User: The target is [Ribosomal protein bS18]-alanine N-acetyltransferase from Halomonas, and the binder is a nanobody; residues are numbered sequentially along each chain.
Target sequence: MITELRDNDVSALEALEACALSGVSTALLREALEADTACVMGNWQENQLIGYALLARLPYDAELQAIGVRPEQRGQGVGDRLLKAVLAVAARWQSERVLLEVRESNAAAIRLYQGAGFQQDGFRRNYYPAADGGAGQESALLMSRSV
Starting nanobody sequence: QVQLVESGGGLVQAGGSLRLSCAASGRTSSIYAMGWFRQAQGKEREFVATILWGFGITYYTNSVKGRFTISRDDATNTVYLQMNSLKPEDTAIYYCAAIDPSYAYRIYDVDGYDYWGQGTQVTVSS

The two are predicted to dock like this:
């Protein structure tokens, strides 16, 4: 069951992110639950939060800032259901497009986004620090989809 | 660390034009967006315009739409604000600002910007 998460869901959301490791901080997640310009959608299974997606509202667009899914629930369509849910939120906001940035090495996420109709608009060289904390950097793909 | 240096402020007559520049230096490869805020005497700092660095998408506060244009130069990491049809109410200190990292942005909100310039005065005489 997909619901919009609220302030009293913060503990479940932080627990989920601790294992999903979607790349966003717990501080960002707390701010998002309180902000008028953000929406966090959660997928619940038997009273457990198994996935979430964070959508930020821009004046004419929306940005998907994170999708996180419990490791044992991956490959079960959770990410696809969450992505559809945030696209519906963007439509209610009357957003023209949904934007996102993703590590070029994140093949699973890129496949999920392409399957949902996102297309690549460009990339930024050396945008992310190296995932392992080393000295290197990693490029980002810039993707978008019309609403 | 990112440093932002504004230039181009000054005194101009109403109806005139002015172009502000803001050059970014330091660790600039992760800048998500750059933009402009302004603060009139006795007022809170307010959003003027911003440009998403990767996508090139621009946003404006309503009072400047059609008069101001934000643009960027990737080669010099510089953002510009072309201000046309200036009015006395545009008088303010104009601040350049940048968002880095991209995960924590709020483009209309002062608190969403990580780096700030020292400001440049724009005065529009009636």
């Amino acid at each position: 069951m997909i619901t919009e998460l609220r302030d009293n869901d913060v503990s479940a959301l932080e627990a989920l992110e601790a294992c999903a490791l979607s790349g966003v901080s717990t501080a960002l997640l707390r701010e998002a639950l309180e902000a008028d310009t953000a929406c966090v959608m959660g997928n619940w299974q038997e009273n457990q939060l198994i996935g979430y997606a964070l959508l930020a509202r821009l004046p004419y667009d929306a940005e998907l800032q994170a999708i996180g899914v419990r490791p044992e629930q991956r490959g079960q369509g959770v990410g696809d259901r969450l992505l559809k849910a945030v696209l519906a939120v963007a439509a209610r906001w009357q957003s023209e497009r949904v934007l996102l940035e993703v590590r070029e090495s994140n093949a699973a996420a890129i496949r999920l986004y392409q399957g949902a109709g996102f297309q690549q608009d460009g990339f930024r060289r050396n945008y992310y620090p190296a995932a392992d904390g080393g000295a290197g950097q990693e490029s980002a793909l810039l993707m978008s989809r019309s609403v | 660390q990112v440093q932002l240096v504004e230039s181009g402020g000054g005194l101009v007559q109403a109806g005139g034009s002015l172009r502000l520049s803001c050059a970014a230096s330091g660790r600039t490869s992760s800048i998500y967006a750059m933009g402009w805020f302004r603060q009139a005497q006795g007022k809170e700092r307010e959003f003027v315009a911003t440009i998403l660095w990767g996508f090139g998408i621009t946003y404006y506060t309503n009072s400047v739409k059609g008069r101001f244009t934000i643009s960027r130069d990737d080669a010099t990491n510089t953002v510009y604000l072309q201000m046309n049809s200036l009015k006395p109410e545009d008088t303010a200190i104009y601040y350049c600002a940048a968002i880095d990292p991209s995960y924590a942005y709020r483009i209309y909100d002062v608190d969403g910007y990580d780096y700030w310039g020292q400001g440049t005065q724009v005065t529009v005489s009636s």
The structures and the binding outcomes discussed here are both computed; none has been measured. The first mutant combines G54D and F55Y, neighbours in CDR2. How does it fare against the starting design?

Model: It ranks far worse, so the starting design remains the working design. There, the binder's Phe55 packs against the target's Leu99, Asp121, Leu142 and Met143, while Gly54 just grazes Arg124 and Leu142. With Asp54 and Tyr55 together, the prediction no longer settles on a credible way for the two proteins to dock, so there are no new contacts to read. A plausible inference is that adding a charge and a hydroxyl group suits this largely greasy patch poorly, but the pair doesn't show which substitution does the harm.

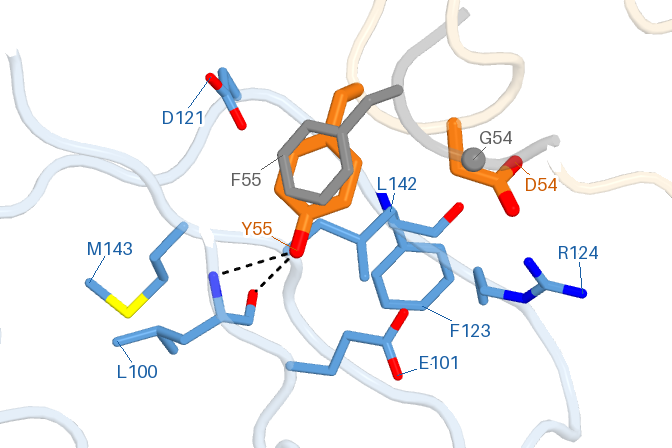
Close-up of G54D and F55Y, with the old side chains in gray, the new ones in orange and the target's residues, including Leu99's neighbour Leu100, Asp121, Arg124, Leu142 and Met143, in blue. Throughout, dashed lines are the polar contacts of just the one model drawn; the text goes by what most predictions agree on, which may be fewer bonds.

User: Next is W53L, also in CDR2. In the working design, Trp53 lies against the target's Arg124. What happens when leucine takes its place?

Model: The mutant ranks better, and W53L is carried forward. This is a surprise from the contacts alone: Trp53 packs against the target's Arg124, whereas Leu53 only brushes it. The smaller side chain gives up surface contact and gains none that is visible, so the contacts don't explain the improvement. What the result does show is that a large aromatic group isn't needed here, even beside an arginine.

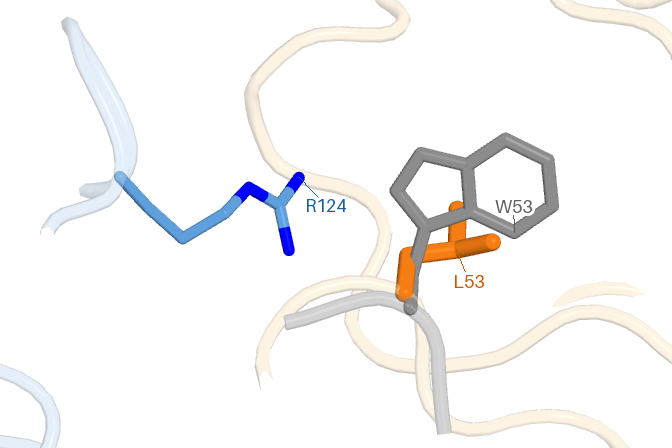
Close-up of W53L beside the target's Arg124.

User: Now two substitutions in CDR3, P101R and Y105H, are added to the working design. Pro101 sits near the target's Tyr127, and Tyr105 near Glu63 and Gln65. Does the pair help?

Model: Yes, the double mutant is computed to be favorable, and both substitutions join the working design. Pro101 has only a glancing contact with the target's Tyr127. Arg101 reaches further: its side chain hydrogen-bonds to the backbone of Tyr127 and packs on Tyr127 and Tyr128. At the other position, Tyr105 gives up a hydrogen bond to Glu63 and its packing on Gln65, and His105 rests on Glu31 instead. The longer, polar arginine may account for the new contacts at Tyr127, but the gain in rank belongs to the pair until one substitution is tried alone.

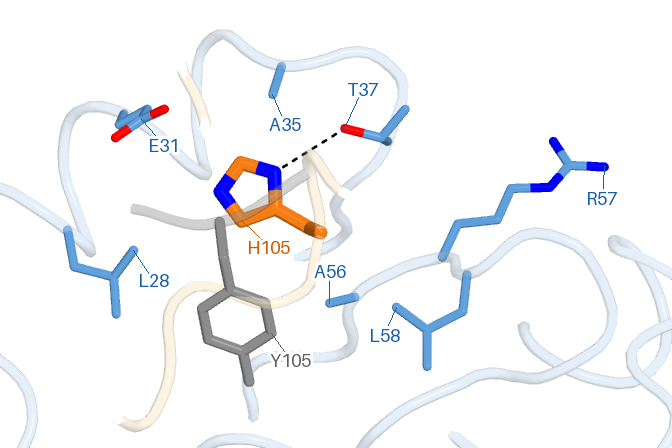
Close-up of Y105H, with the old binder laid onto the new pose and the target's Glu31, Ala35, Thr37 and Leu58 among the residues drawn.

User: Position 53 comes up again, this time as L53G. Leucine only skims the target's Arg124, so does removing the side chain matter?

Model: It matters a great deal: the mutant is predicted to destabilize the complex strongly, and Leu53 stays. Gly53 does make a backbone hydrogen bond to the target's Arg124, but the whole binder shifts. In CDR1, Ser29 loses its hydrogen bonds to Arg124 and to the backbone of Asn126, and Ile31 loses its backbone bond to Arg124. In return, Leu52 packs on Leu58 and Gly54 forms a backbone hydrogen bond to Glu101, while the binder's Arg72 comes near Arg124, like charge facing like. Glycine's lack of a side chain may leave this part of the loop too free to hold the earlier pose. That is an inference, but it fits a position where leucine does better than either a bulky ring or nothing.

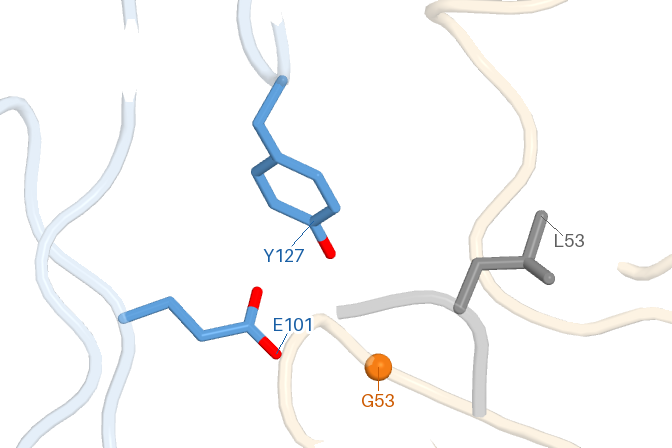
Close-up of L53G, with the old binder laid onto the new pose and the target's Glu101 and Tyr127 drawn.

User: What about R101S in CDR3? It trades the arginine that bonds to the backbone of the target's Tyr127 for a short serine.

Model: There is essentially no change in rank, so the working design keeps Arg101. Ser101 still packs on Tyr127 but loses the hydrogen bond to its backbone and the contact with Tyr128. In this setting, then, the arginine's extra reach earns little in the prediction. One possible reading is that those contacts lie near the solvent, where water can compete for them, though the contacts themselves don't establish that.

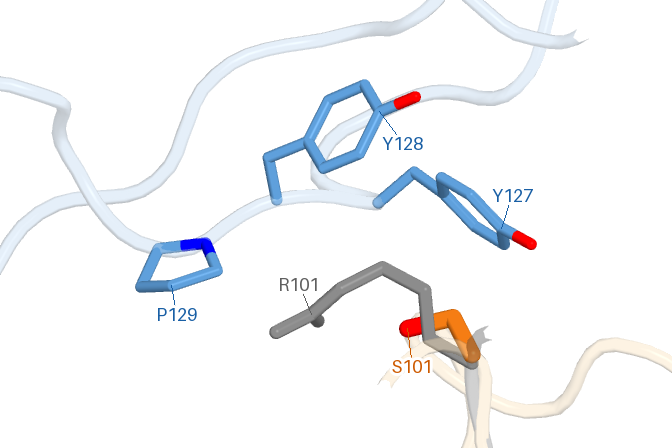
Close-up of R101S beside the target's Tyr127, Tyr128 and Pro129.

User: The next mutant joins two loops: Y32N in CDR1 and G54D in CDR2. Tyr32 touches the target's Glu63 and Glu101, and Gly54 lies close to Arg124 and Leu142. How does the pair rank?

Model: Far worse, and neither substitution is kept. In the working design, Tyr32 hydrogen-bonds to the target's Glu63 and packs on Glu63 and Glu101. With Asn32 and Asp54 together, no docking arrangement is predicted with any confidence, so their contacts can't be compared. Asparagine is smaller than tyrosine and has no ring, which may cost packing, while aspartate brings a negative charge to a region that already holds Glu63 and Glu101. The two effects remain entangled here.

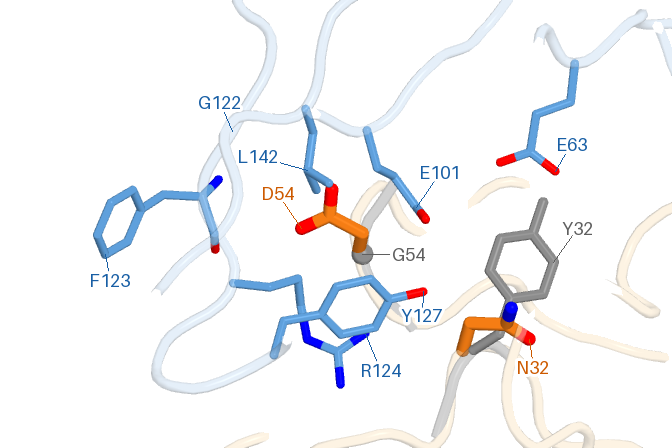
Close-up of Y32N and G54D, with the variant laid onto the earlier design's pose near the target's Glu63, Glu101, Arg124 and Leu142.

User: Staying in CDR1, I31P replaces a residue whose backbone bonds to the target's Arg124. Does proline upset that?

Model: The contacts change, yet the mutant ranks about level with the working design, which keeps Ile31. Pro31 merely grazes the target's Arg124 and Tyr127, and the backbone hydrogen bond is gone. Ser29 also loses its bonds to Arg124 and to the backbone of Asn126, and Ile57 no longer packs on Leu99. The contacts don't explain why so many losses cost so little. They do caution against treating every hydrogen bond in CDR1 as essential.

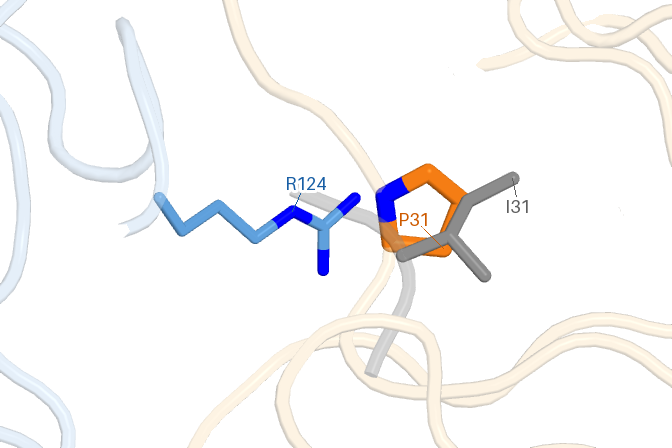
Close-up of I31P beside the target's Arg124.

User: Y32Q tests Tyr32 by itself. Glutamine can still form hydrogen bonds, so can it stand in for tyrosine?

Model: Not well: the mutant ranks worse, and Tyr32 stays. Gln32 turns to the target's Tyr127, hydrogen-bonding to it and packing on it, but gives up Tyr32's hydrogen bond to Glu63 and its packing on Glu63 and Glu101. Ser29's bonds to Arg124 and the backbone of Asn126 disappear too, although the same loss accompanies I31P without a change in rank. The likelier reason is that glutamine lacks the broad aromatic ring that lets tyrosine pack and hydrogen-bond at once.

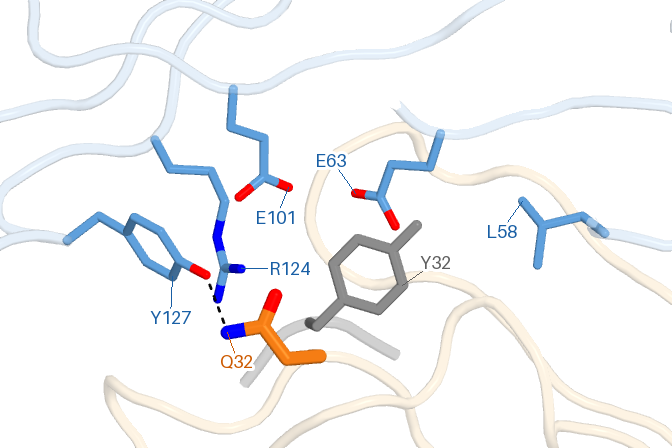
Close-up of Y32Q near the target's Glu63, Glu101, Arg124 and Tyr127.

User: In CDR3, Y103F removes only a hydroxyl group. Tyr103 sits lightly against the target's Leu28, Glu31 and Gln65. Is the difference noticeable?

Model: Hardly: the predicted rank is about the same, and Tyr103 is retained. Phe103 packs more firmly on the target's Leu28, while Tyr59, over in CDR2, loses its hydrogen bond to Asp61. Since Tyr103 makes no hydrogen bond to the target in the working design, it is reasonable to infer that its hydroxyl contributes little there.

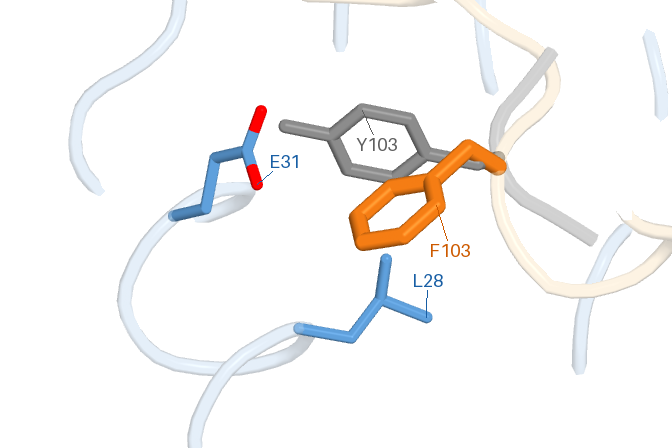
Close-up of Y103F beside the target's Leu28 and Glu31.

User: Now F55N in CDR2 is paired with H105Y in CDR3, which brings back the starting residue at 105. What does the prediction say?

Model: The pair is computed to be strongly unfavorable, and the working design keeps Phe55 and His105. Phe55 packs on the target's Leu99, Asp121, Leu142 and Met143, and His105 on Glu31. In the double mutant neither position has a dependable predicted contact, because the docking itself is uncertain. Tyrosine at 105 is compatible with a confident complex in the earlier designs, so suspicion leans towards Asn55, a small polar group where a greasy ring had been. No single mutant confirms it.

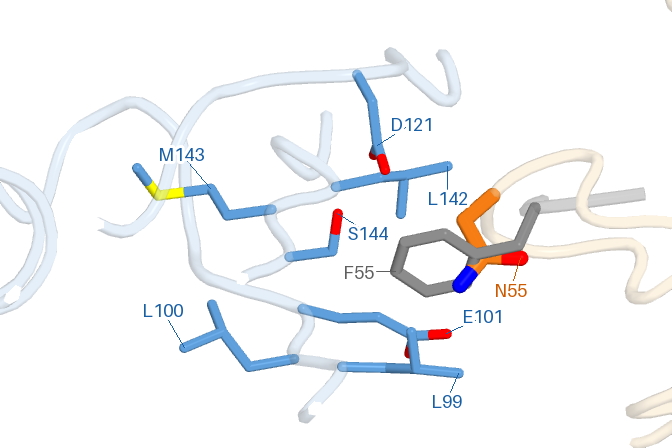
Close-up of F55N near the target's Leu99, Asp121, Leu142 and Met143.

User: G54D now appears alone. With the target's Arg124 so near, could an aspartate form a useful salt bridge?

Model: It does form one, and the mutant still ranks far worse, so Gly54 stays. Asp54 pairs with the target's Arg124 and packs on Arg124 and Leu142, but it also sits close to Glu101, another negative charge. The pose shifts: the binder's Arg101 now pairs with Glu101 while lying close to Arg124, and His105 hydrogen-bonds to Glu63. Meanwhile Ser29 loses its bond to the backbone of Asn126, Ile31 loses its backbone bond to Arg124, and Tyr32 no longer packs on Glu101. Repulsion between Asp54 and Glu101 is a sensible inference for the penalty. This mutant shows that G54D is harmful without a partner.

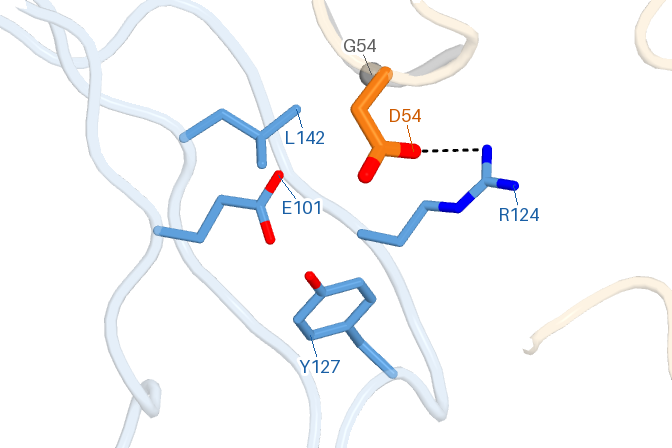
Close-up of G54D near the target's Glu101, Arg124, Tyr127 and Leu142.

User: What if position 54 takes an uncharged side chain? The next mutant has G54V together with Y32N.

Model: That pair ranks far worse as well, and the working design is unchanged. Once more there is no trustworthy predicted docking, so the fate of Tyr32's contacts with the target's Glu63 and Glu101, or of Gly54's light touch on Arg124 and Leu142, can't be traced. Valine has no charge, so charge can't be the whole story for this mutant. Its added bulk at 54 or the loss of the ring at 32 could be responsible, and the pair leaves that open.

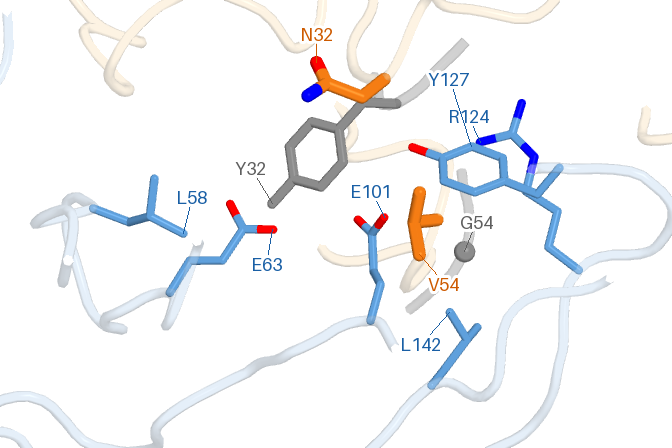
Close-up of Y32N and G54V near the target's Glu63, Glu101, Arg124 and Leu142.

User: Next come R27S in CDR1 and Y59V in CDR2. Arg27 packs on the target's Gln137; Tyr59 packs on Pro59 and Tyr60 and bonds to Asp61. Can the binder spare those contacts?

Model: It appears so: the double mutant is predicted to stabilize the complex, and both substitutions are carried forward. Ser27 has no lasting contact with the target, and Val59 keeps only the packing on the target's Pro59. The binder's Leu52 gains packing on Leu58, but Lys65 loses its hydrogen bond to Tyr60, Ile107 its packing on Leu58, and Tyr108 its packing on Pro59. Valine is a reasonable match for a nonpolar proline, but the tally of contacts doesn't explain the improvement, and the pair doesn't divide the credit.

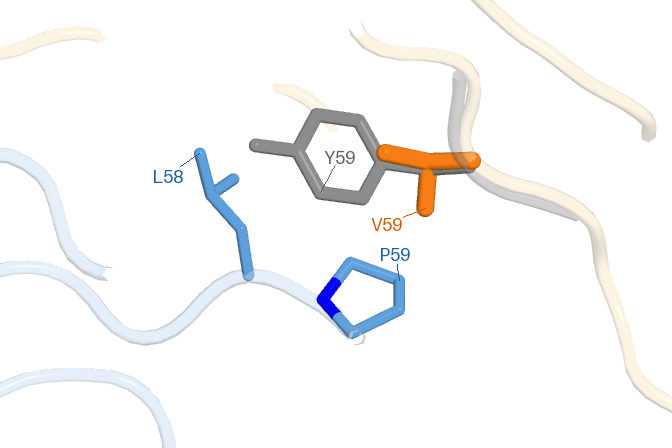
Close-up of Y59V, with the old binder laid onto the new pose beside the target's Leu58 and Pro59.

User: From that working design, V59A trims CDR2 further while Y103N changes CDR3, where Tyr103 packs on the target's Val24. What is the result?

Model: The rank is about the same, so Val59 and Tyr103 remain. Ala59 still packs on the target's Pro59, whereas Asn103 has no steady contact with the target. Packing on Pro59 evidently survives with a smaller nonpolar group. The unchanged rank may mean that both substitutions are tolerated, or that a small gain offsets a small loss; the pair can't distinguish these.

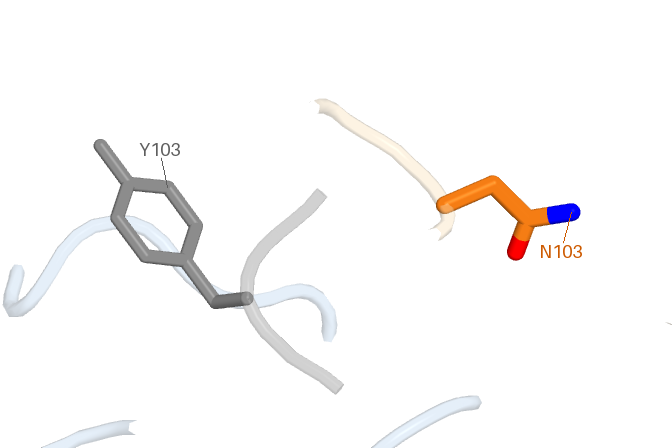
Close-up of Y103N, with the old binder laid onto the new pose and no target residue close enough to be drawn.

User: H105S returns to CDR3. In the current pose, His105 only just meets the target's Gln65. Does a smaller polar residue do any better?

Model: No, it ranks about the same, and His105 stays. Ser105 lightly touches the target's Thr37, Ala56 and Gln65, with no firm packing or hydrogen bond. Since histidine is scarcely engaged either, it makes sense that exchanging one weakly placed polar group for another changes little.

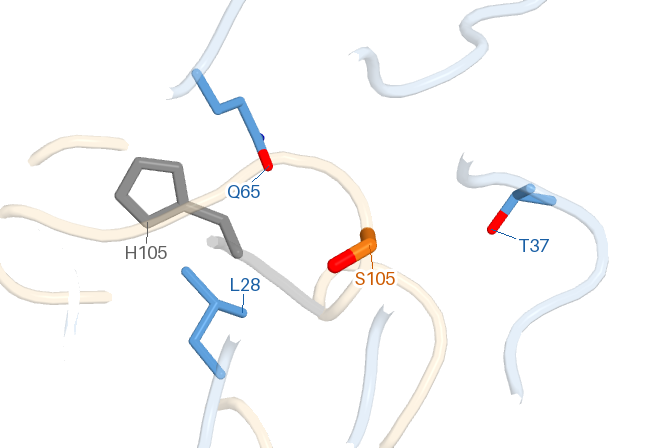
Close-up of H105S, with the old binder laid onto the new pose near the target's Leu28, Thr37 and Gln65.

User: And H105F at the same position? It puts a nonpolar ring where histidine had been.

Model: This mutant ranks better, and H105F is carried forward. Phe105 packs on the target's Glu31, Ala32, Ala35 and Ala38, where His105 had only a slight touch on Gln65. The natural inference is that a large hydrophobic ring can cover this alanine-rich surface in a way that histidine and serine don't. As H105F is a single substitution, the predicted gain can be assigned to it.

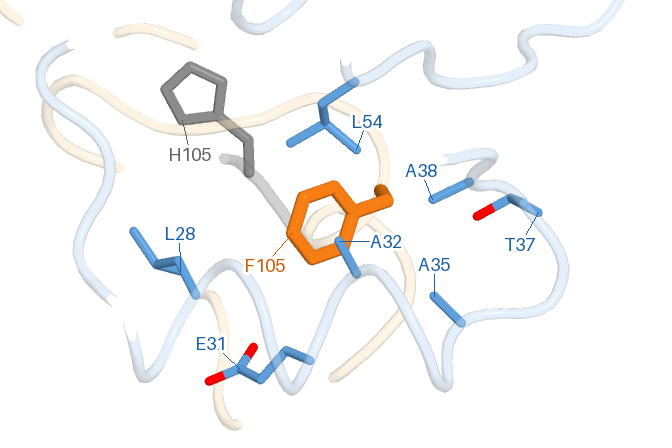
Close-up of H105F, with the old binder laid onto the new pose near the target's Glu31, Ala32, Ala35 and Ala38.

User: Then F105A asks whether a small nonpolar side chain is enough there. Is it?

Model: No, the mutant ranks worse, and Phe105 stays. Ala105 has only light contacts with the target's Leu28, Thr37, Ala38, Ala56 and Gln65, and the neighbouring Ala104 loses its packing on Leu58. Alanine is nonpolar too, so the likely shortfall is size: it is too small to cover the surface that phenylalanine reaches.

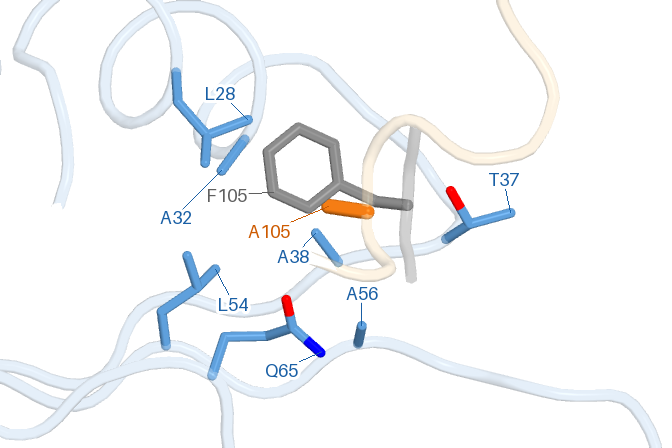
Close-up of F105A near the target's Ala32, Thr37, Ala38, Leu54 and Gln65.

User: Which design is best overall, and what does it retain?

Model: The best is the working design with Phe105. It carries R27S, W53L, Y59V, P101R and Y105F relative to the start, ranks far better than the starting design, and has a confident predicted interface.
Final nanobody sequence: QVQLVESGGGLVQAGGSLRLSCAASGSTSSIYAMGWFRQAQGKEREFVATILLGFGITVYTNSVKGRFTISRDDATNTVYLQMNSLKPEDTAIYYCAAIDRSYAFRIYDVDGYDYWGQGTQVTVSS

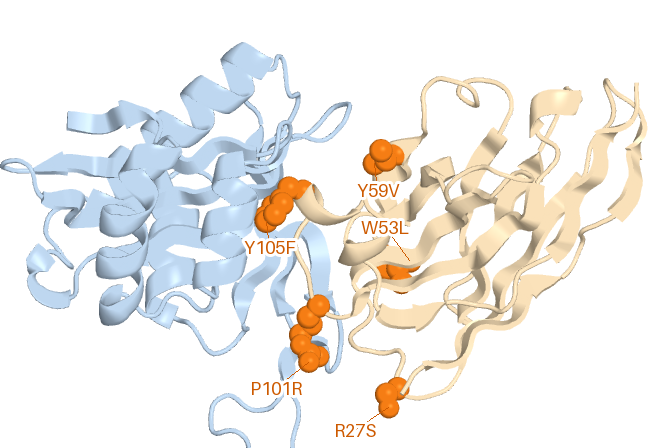
The whole final complex, with the target in pale blue, the binder in pale orange and the side chains that differ from the start as orange spheres.

User: So what does this target want from a binder?

Model: The predictions favor an aromatic, mostly hydrophobic grip with little added charge in its middle. Phe55 belongs against the target's Leu99, Leu142 and Met143; tyrosine and asparagine there appear only in pairs that fail badly, so the case for phenylalanine is strong but not isolated. Phe105 is the clearest lesson: over the target's Ala32, Ala35 and Ala38, a large nonpolar ring is favored over histidine or alanine, and serine does no better than histidine.

Tyr32 is worth keeping for its combined packing and hydrogen bonding at Glu63. Glutamine is worse, and asparagine appears only in failing pairs. Position 54 should stay glycine: aspartate is harmful alone despite its salt bridge to Arg124, while valine is doubtful because it is tested only alongside Y32N. At 53, leucine is favored over both tryptophan and glycine.

Other positions are more forgiving. A small nonpolar residue at 59 keeps contact with the target's Pro59, though valine arrives with R27S and alanine with Y103N. Arg101 and Ser101 rank alike, as do Ile31 and Pro31, and Tyr103 and Phe103. In the final design, Arg106 also forms a salt bridge with the target's Glu31, but no substitution tests its worth. The broad advice is to fill the greasy patches with well-sized side chains, to avoid placing negative charge near Glu101, and not to assume that one more contact means a better predicted binder.